The target is a bacterial toxin, or possibly one domain of it: MPEILIRPRAREDLKAIWRYTLRQWGERQADLYLQQLDHGIRSLADFPELGVPCDQIRAGYRKLHVNRHLIFYRRDDSRVEIVRVLHQAMDIESHL

The starting binder is a nanobody: QVQLQESGGGLVEAGGSLRLSCLGSGLLSDFLALGWFRQAPGKEREFVASILSIGDTTNYADSVKGRFTISRDNAKNTVYLQMSSLKPEDTAVYYCAGPRQGRPTVWGQGTQVTVSS

Co-folded model of the target and the binder:
């Protein structure tokens, strides 16, 4: 079974998204939003090629767009490493 | 065993359009996501587009963004790739593929798209 490793910084990204969504739209919407992000991450565990290569930003990186966020990750033989989860409107290069 | 079957490929002049279909022998809603990939002769297979089963969020390679649209019709158990403004460099065998939780990724057999100048 492929392993998923979520970097500490990506974990903090997810927490911040949940807190923001909770404040804006309440617990139900925050949970649904994080469920979509989790679904995307699980899809990558089983099929890492689903994301878009973004070697121009960082060699070996790929990204997956989920709702209004981008999941940045890299992969090796048996694991997927979630590097960051950034809002689609951010200047990606300055935040990686 | 679940199988994916692509259709809709063919020969088209540059600037033209084609719609590819990906039909599953089992429910496509059982897939976590489905994607389109392509491989030109002598090149590595590359990502084209994907769609997640929850939320229907889509992703596109930069080379096709704005020209290609992936969509899902659960009632017809089909995922589509609508291709427009086709270029000779889009010539390839196009595959659909997707993961199912806890099961091997399923790949289709491919459909040839040839774009003449």
């Amino acid at each position: 079974m492929p392993e998923i490793l979520i970097r500490p910084r990506a974990r903090e990204d997810l927490k911040a998204i949940w807190r923001y969504t909770l404040r804006q739209w309440g617990e139900r919407q925050a949970d649904l939003y994080l469920q979509q992000l989790d679904h995307g991450i699980r899809s990558l565990a089983d099929f890492p090629e689903l994301g878009v290569p973004c070697d121009q930003i960082r060699a070996g990186y790929r990204k997956l767009h989920v709702n209004r966020h981008l999941i940045f990750y890299r992969r090796d033989d048996s694991r997927v490493e979630i590097v960051r989860v950034l809002h689609q409107a951010m200047d990606i290069e300055s935040h990686l | 065993q679940v199988q994916l079957q692509e259709s809709g490929g063919g020969l088209v002049e540059a600037g033209g359009s084609l719609r590819l279909s990906c039909l599953g022998s089992g429910l496509l809603s059982d897939f976590l996501a489905l994607g389109w990939f392509r491989q030109a002769p002598g090149k590595e297979r590359e990502f084209v587009a994907s769609i997640l089963s929850i939320g229907d969020t889509t992703n596109y390679a930069d080379s096709v963004k704005g020209r290609f649209t992936i969509s899902r019709d659960n009632a017809k158990n089909t995922v589509y790739l609508q291709m427009s403004s086709l270029k000779p460099e889009d010539t390839a065998v196009y595959y659909c593929a997707g993961p199912r939780q806890g099961r091997p990724t399923v790949w289709g057999q491919g459909t040839q798209v040839t774009v003449s100048s």

The site combines a helical face of the target (Q36, H39, S43, D46, L50), a loop carrying F47 and V52, and a strand running from L64 through V66 toward N67. All three of the nanobody's CDR loops reach it, as does part of the framework. Residues are numbered sequentially along each chain, without an antibody scheme. The structures and binding effects here are model predictions, not experimental findings.

## Variant 1: CDR1 and CDR3

The binder replacements are L34→F/G98→F/R100→H. The original residues only graze the target's L50, F47 and D46, respectively. Predicted binding goes down against the starting design, and the model cannot place the variant reliably. The added rings may crowd the loops, but no single replacement can be blamed.

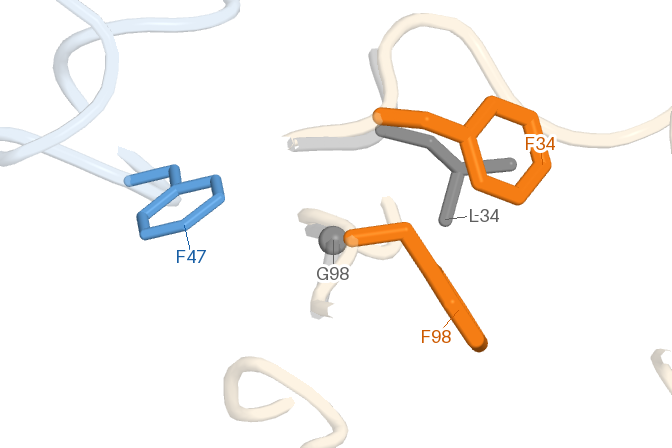
L34→F and G98→F near the target's F47, with old side chains in gray, new ones in orange and target residues in blue. These views use one predicted model apiece and draw its polar contacts as dashes; some don't hold up in repeat predictions, and the text doesn't count them.

## Variant 2: positions 52, 59 and 105

In L52→G/N59→S/T105→S, each binder side chain shrinks. L52 rests on the target's L64 and V66. N59 lies against its V52, L64 and H65 and hydrogen-bonds to the H65 backbone, while T105 touches its F47 and bonds to the D46 backbone.

The predicted effect on binding is strongly negative, with no dependable pose. Trimming these anchors together probably removes too much packing.

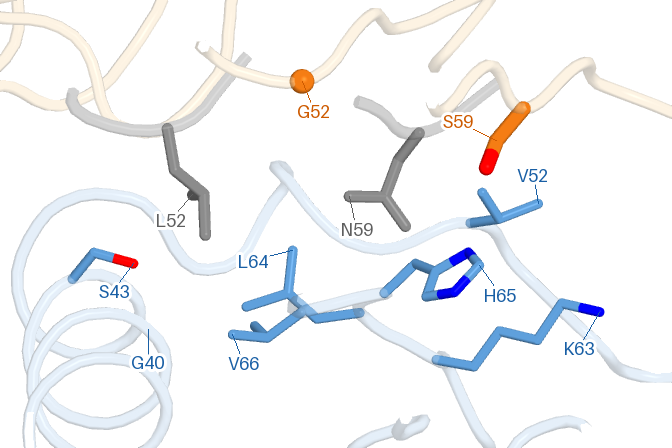
N59→S and L52→G beside the target's V52, L64, H65 and V66.

## Variant 3: position 105

T105→I alters only the binder threonine that meets the target's F47 and the D46 backbone. The model has it binding the target better, and it becomes the best design so far.

Isoleucine gives up the hydrogen bond and keeps the contact with F47. A larger, nonpolar side chain probably suits that aromatic ring well enough to outweigh a bond that water could also supply.

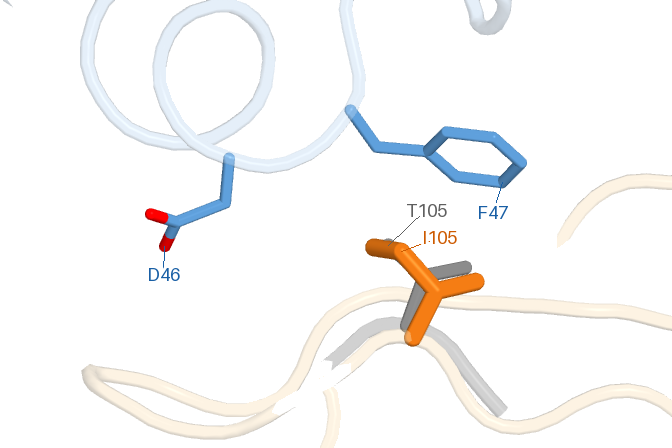
T105→I next to the target's D46 and F47.

## Variant 4: positions 58, 59 and 99

Next comes T58→V/N59→D/P99→Y. The binder's T58 brushes the target's H65, N59 holds the H65 backbone, and P99 nestles against the target's D46, F47 and L50.

Predicted recognition is much poorer than for the best design so far, and no convincing complex emerges. Tyrosine may be too large for the proline's space, and aspartate cannot donate a hydrogen bond as asparagine does.

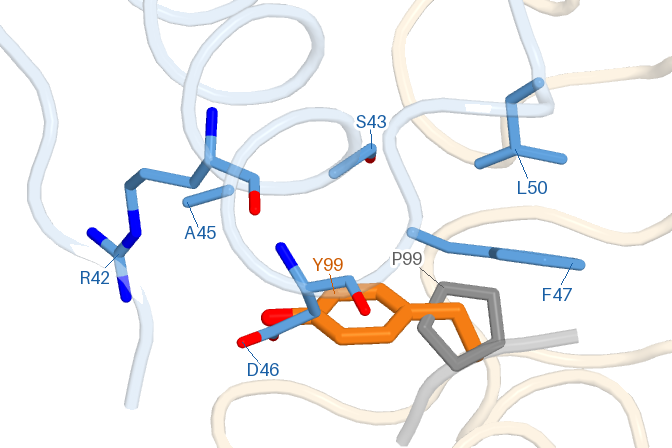
P99→Y near the target's D46, F47 and L50, with the variant laid onto the earlier pose.

## Variant 5: positions 32, 33 and 54

In L32→T/A33→M/I54→L, the binder's L32 starts against the target's H39 and S43, with its backbone bonded to H39. A33 touches the target's L50, and I54 its Q36 and H39. With these replacements, binding is expected to weaken.

T32 gains a hydrogen bond to S43, M33 reaches S43 and L64 as well as L50, and L54 keeps the same partners. The contacts do not explain the decline.

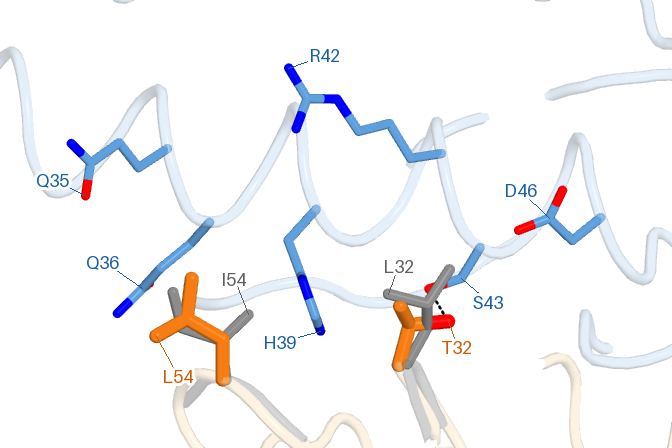
L32→T and I54→L along the target's Q36, H39 and S43.

## Variant 6: position 98

G98→P replaces a binder glycine that only skims the target's F47. Computed binding falls far below the best design so far.

Proline also just skims F47, but contacts change elsewhere. The binder's R100 gains a backbone bond to the target's D46, while CDR2 loses packing on the target's V52 and V66 and its bond to N67. Proline's restricted backbone may reshape CDR3 and tilt the binder.

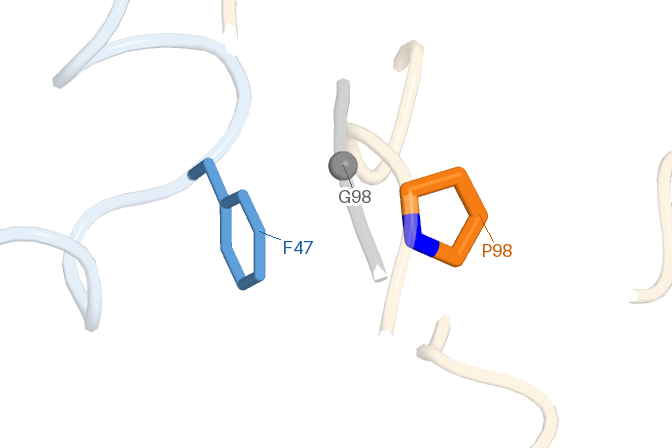
G98→P beside the target's F47.

## Variant 7: positions 30, 57 and 102

Of the binder residues in D30→N/T57→S/G102→A, only T57 is firmly engaged, packing on the target's H65 and V66 and bonding to the N67 backbone. D30 has no steady partner, and G102 grazes the target's D46.

The predicted effect is positive, and all three carry into the new best design so far. S57 keeps V66 and N67 but releases H65, which the binder's T58 backbone now bonds to. The binder's S53 loses its bond to the target's H39, and N30 and A102 add no contacts. Serine may let CDR2 settle against the strand, though its share of the gain is unknown.

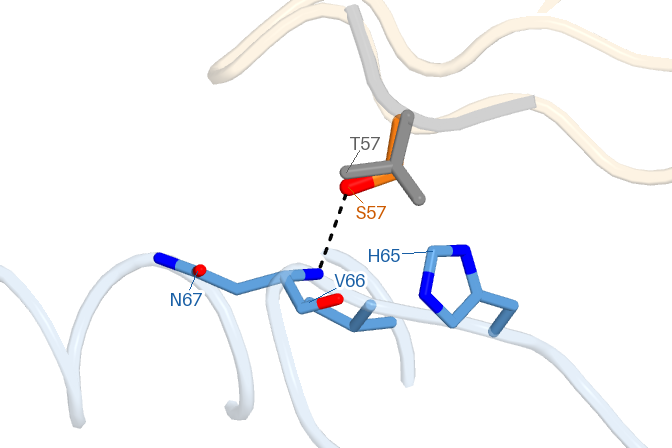
T57→S beside the target's H65, V66 and N67.

## Variant 8: positions 32, 55 and 102

L32→F/G55→D/A102→R changes the binder leucine on the target's H39 and S43, plus residues lightly touching its Q36 and D46. This makes the binder much worse in the predictions.

The pose shifts. F32 spreads across the target from H39 to L50, L64 and V66 but loses the backbone bond to H39, and D55 and R102 find no steady partners. The binder's own F47 leaves the target's L50 and V52, so the larger ring may gain contact by displacing the framework.

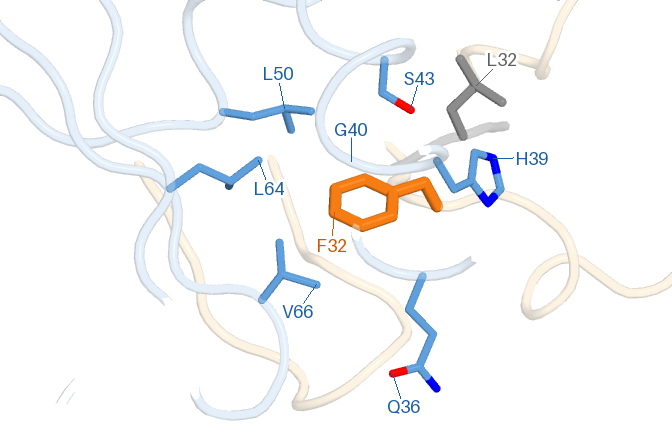
L32→F among the target's H39, S43, L50, L64 and V66.

## Variant 9: three CDR3 positions

In A97→L/Q101→H/I105→A, the binder's A97 and I105 both begin on the target's F47, with Q101 just reaching its R42 and D46. Modelled recognition is far poorer.

L97 still packs on F47, but A105 hardly reaches it and H101 has no stable contact. The binder's L52 also loses the target's L64. The result fits a need for nonpolar bulk at 105, without isolating it.

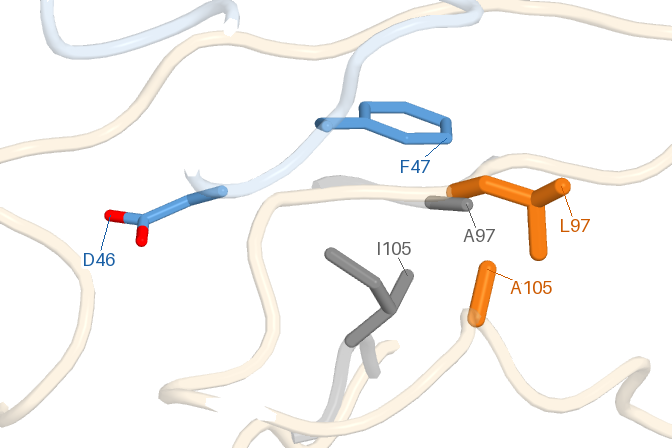
A97→L and I105→A near the target's D46 and F47.

## Variant 10: positions 50, 52 and 100

S50→G/L52→Y/R100→K replaces the binder serine bonded to the target's L50 backbone, the leucine on its L64 and V66, and an arginine grazing D46. Binding is expected to weaken sharply.

The model finds no reliable pose. Glycine has no hydroxyl to make the serine's bond, and tyrosine may not fit where leucine sits.

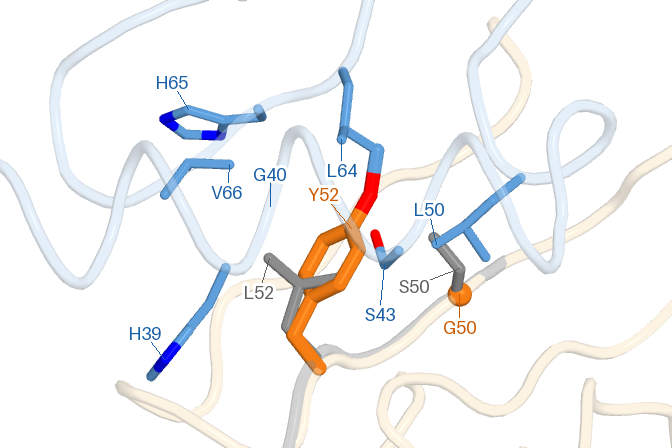
L52→Y and S50→G near the target's L50, L64 and V66.

## Variant 11: positions 33, 55 and 99

A33→I/G55→R/P99→L enlarges three binder residues. A33 and P99 share the target's L50, P99 also meets its D46 and F47, and G55 brushes Q36. Predicted binding drops steeply, and the pose is uncertain. Two larger side chains may be competing for the room around L50.

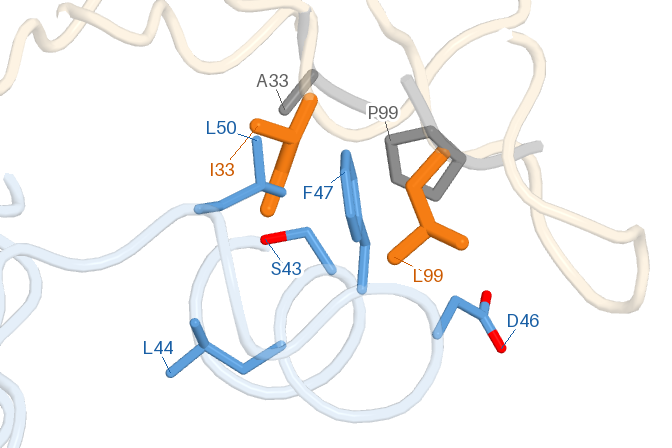
P99→L and A33→I near the target's D46, F47 and L50, with the variant laid onto the earlier pose.

## Variant 12: positions 54, 57 and 98

Before I54→H/S57→H/G98→F, the binder's I54 rests on the target's H39, S57 engages its V66 and the N67 backbone, and G98 skims its F47. The computed effect is strongly negative.

H57 keeps its partners, but H54 only brushes H39 and F98 adds nothing. The binder's L52 and P99 lose the target's V66 and L50, respectively, suggesting that the rings loosen the surrounding fit.

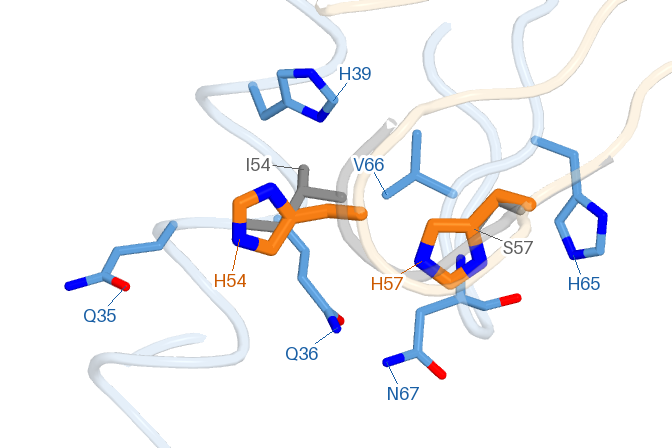
S57→H and I54→H near the target's H39, V66 and N67.

## Variant 13: positions 32, 56 and 99

L32→K/D56→N/P99→V revisits the binder leucine on the target's H39 and S43 and the proline on its D46, F47 and L50. D56 has no steady contact. The model has this variant binding better, and it takes over as the best design so far.

K32 preserves the leucine's contacts and forms a salt bridge with D46. V99 stays on D46 and F47 but releases L50, and N56 brushes the target's H65 and N67. Lysine plausibly helps because its hydrocarbon stem packs while its tip reaches the acid, though the other replacements may contribute.

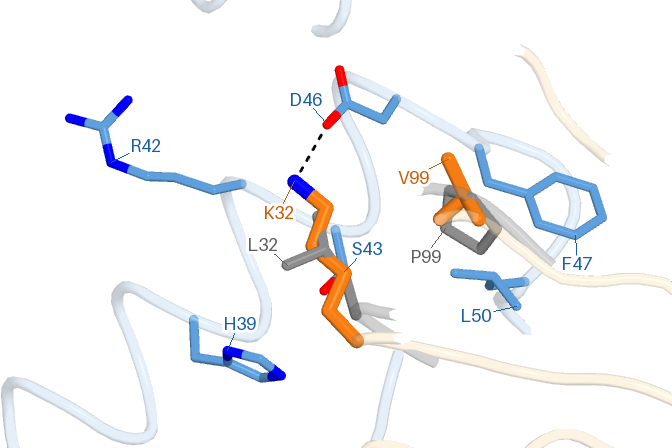
L32→K and P99→V beside the target's H39, S43, D46 and F47.

## Variant 14: positions 32, 56 and 57

K32→L/N56→G/S57→R replaces the binder lysine paired with the target's D46, the asparagine near its H65 and N67, and the serine now on V66 and the H65 backbone. Predicted recognition is much poorer.

The binder takes a different pose, with L32 just reaching the target's L50, G56 disengaged and R57 near the target's similarly charged R62. Leucine sat well at 32 earlier, so the lost salt bridge is probably only part of the cause.

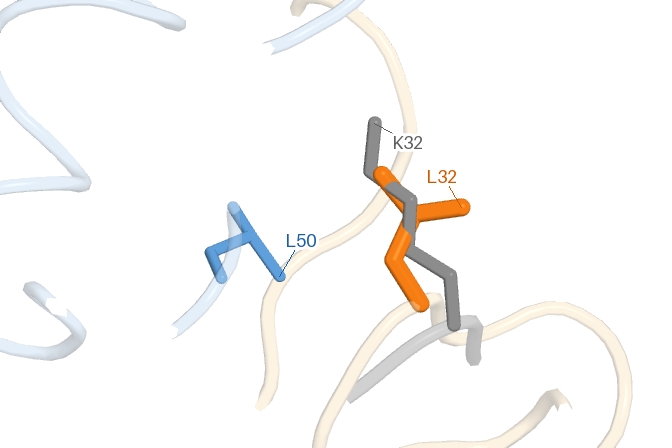
K32→L near the target's L50, with the old binder laid onto the new pose.

## Variant 15: three CDR2 positions

In G55→A/S57→G/N59→L, all three original binder residues hydrogen-bond to the target's backbone: G55 at N67, and S57 and N59 at H65. Binding is expected to weaken greatly, and no trustworthy pose is found. Neither glycine nor leucine offers a polar side chain, which may undo the hold on the strand.

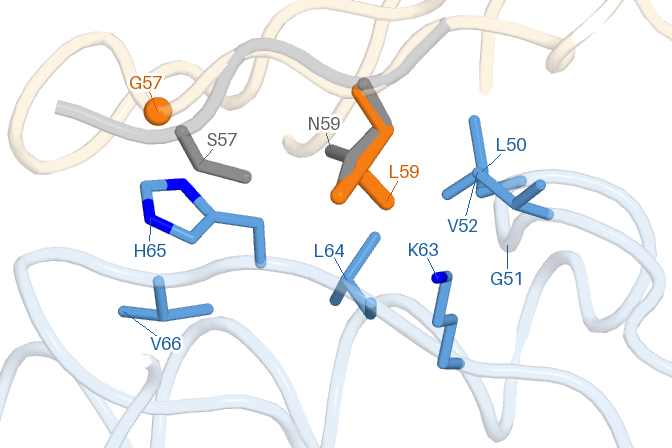
N59→L and S57→G along the target's L64, H65 and V66, with the variant laid onto the earlier pose.

## Variant 16: position 35

G35→N adds a side chain where the binder has no steady target contact. Predicted binding goes down against the best design so far.

N35 grazes the target's F47, E49 and L50. The binder's R45 gains a salt bridge to E49, but its S50 loses both packing and a hydrogen bond to L50. Glycine may simply leave room for that target leucine.

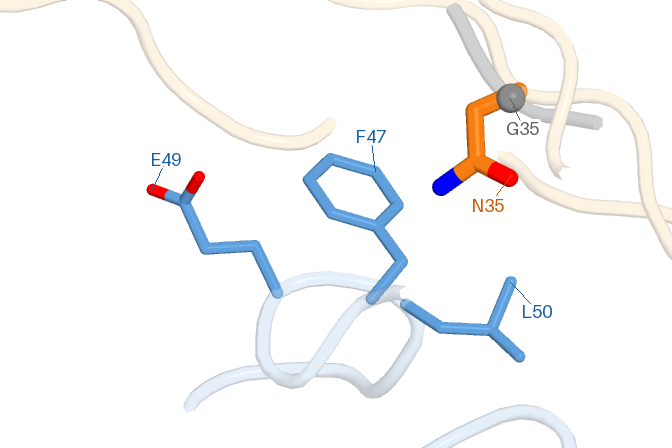
G35→N near the target's F47, E49 and L50.

## Variant 17: positions 33, 53 and 55

A33→T/S53→E/G55→W changes the binder alanine on the target's L50, the serine bonded to its H39 and the glycine bonded to its N67 backbone. The computed effect is strongly negative.

T33 keeps L50, and W55 packs on the target's Q36 and N67. However, the bonds from 53 and 55 vanish, as does the one from the binder's K32 backbone to H39. The new packing apparently cannot make up for them.

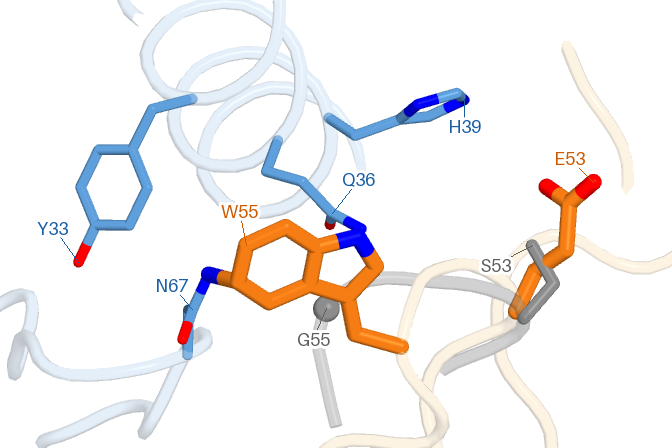
G55→W and S53→E near the target's Q36, H39 and N67, with the old binder laid onto the new pose.

## What the target wants

The best design overall is variant 13, carrying D30→N/L32→K/D56→N/T57→S/P99→V/G102→A/T105→I. It is predicted to bind far better than the start, with a confidently modelled interface.

Its sequence is: QVQLQESGGGLVEAGGSLRLSCLGSGLLSNFKALGWFRQAPGKEREFVASILSIGNSTNYADSVKGRFTISRDNAKNTVYLQMSSLKPEDTAVYYCAGVRQARPIVWGQGTQVTVSS

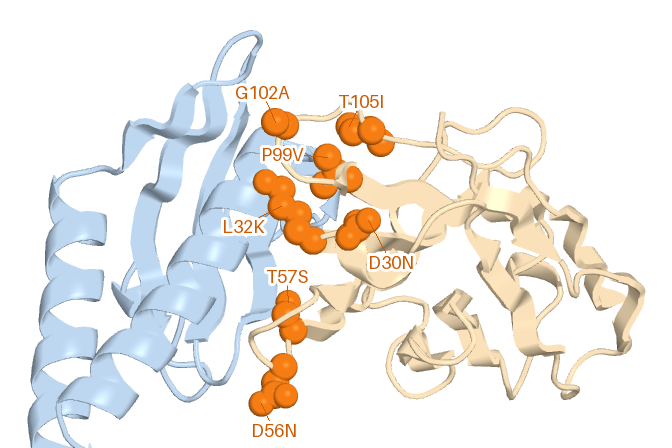
The final complex, with the target in pale blue, the binder in pale orange and side chains that differ from the start as orange spheres.

The predictions favor nonpolar cover for the target's F47, supplied by the binder's F37, A97, V99, I105 and W107. Isoleucine at 105 is the only gain traced to a single replacement. Beside that patch, they favor lysine at binder position 32, lying along the target's H39 and S43 to reach D46.

Around the target's L50, the favored binder keeps A33, G35 and S50 small and its framework F47 in place. In CDR2, it uses aliphatic L52 and I54 for packing, S53 to bond to the target's H39, and G55, S57 and N59 to bond to the target backbone at N67 and H65.

The predictions argue against replacing the binder's glycines at 35 and 98. Less certainly, since those replacements came in groups, they disfavor bulk at 33 and 55, aromatic rings at 32, 52 and 99, and stripping the polar side chains from CDR2. Extra contact is a poor trade here when it disturbs the existing fit.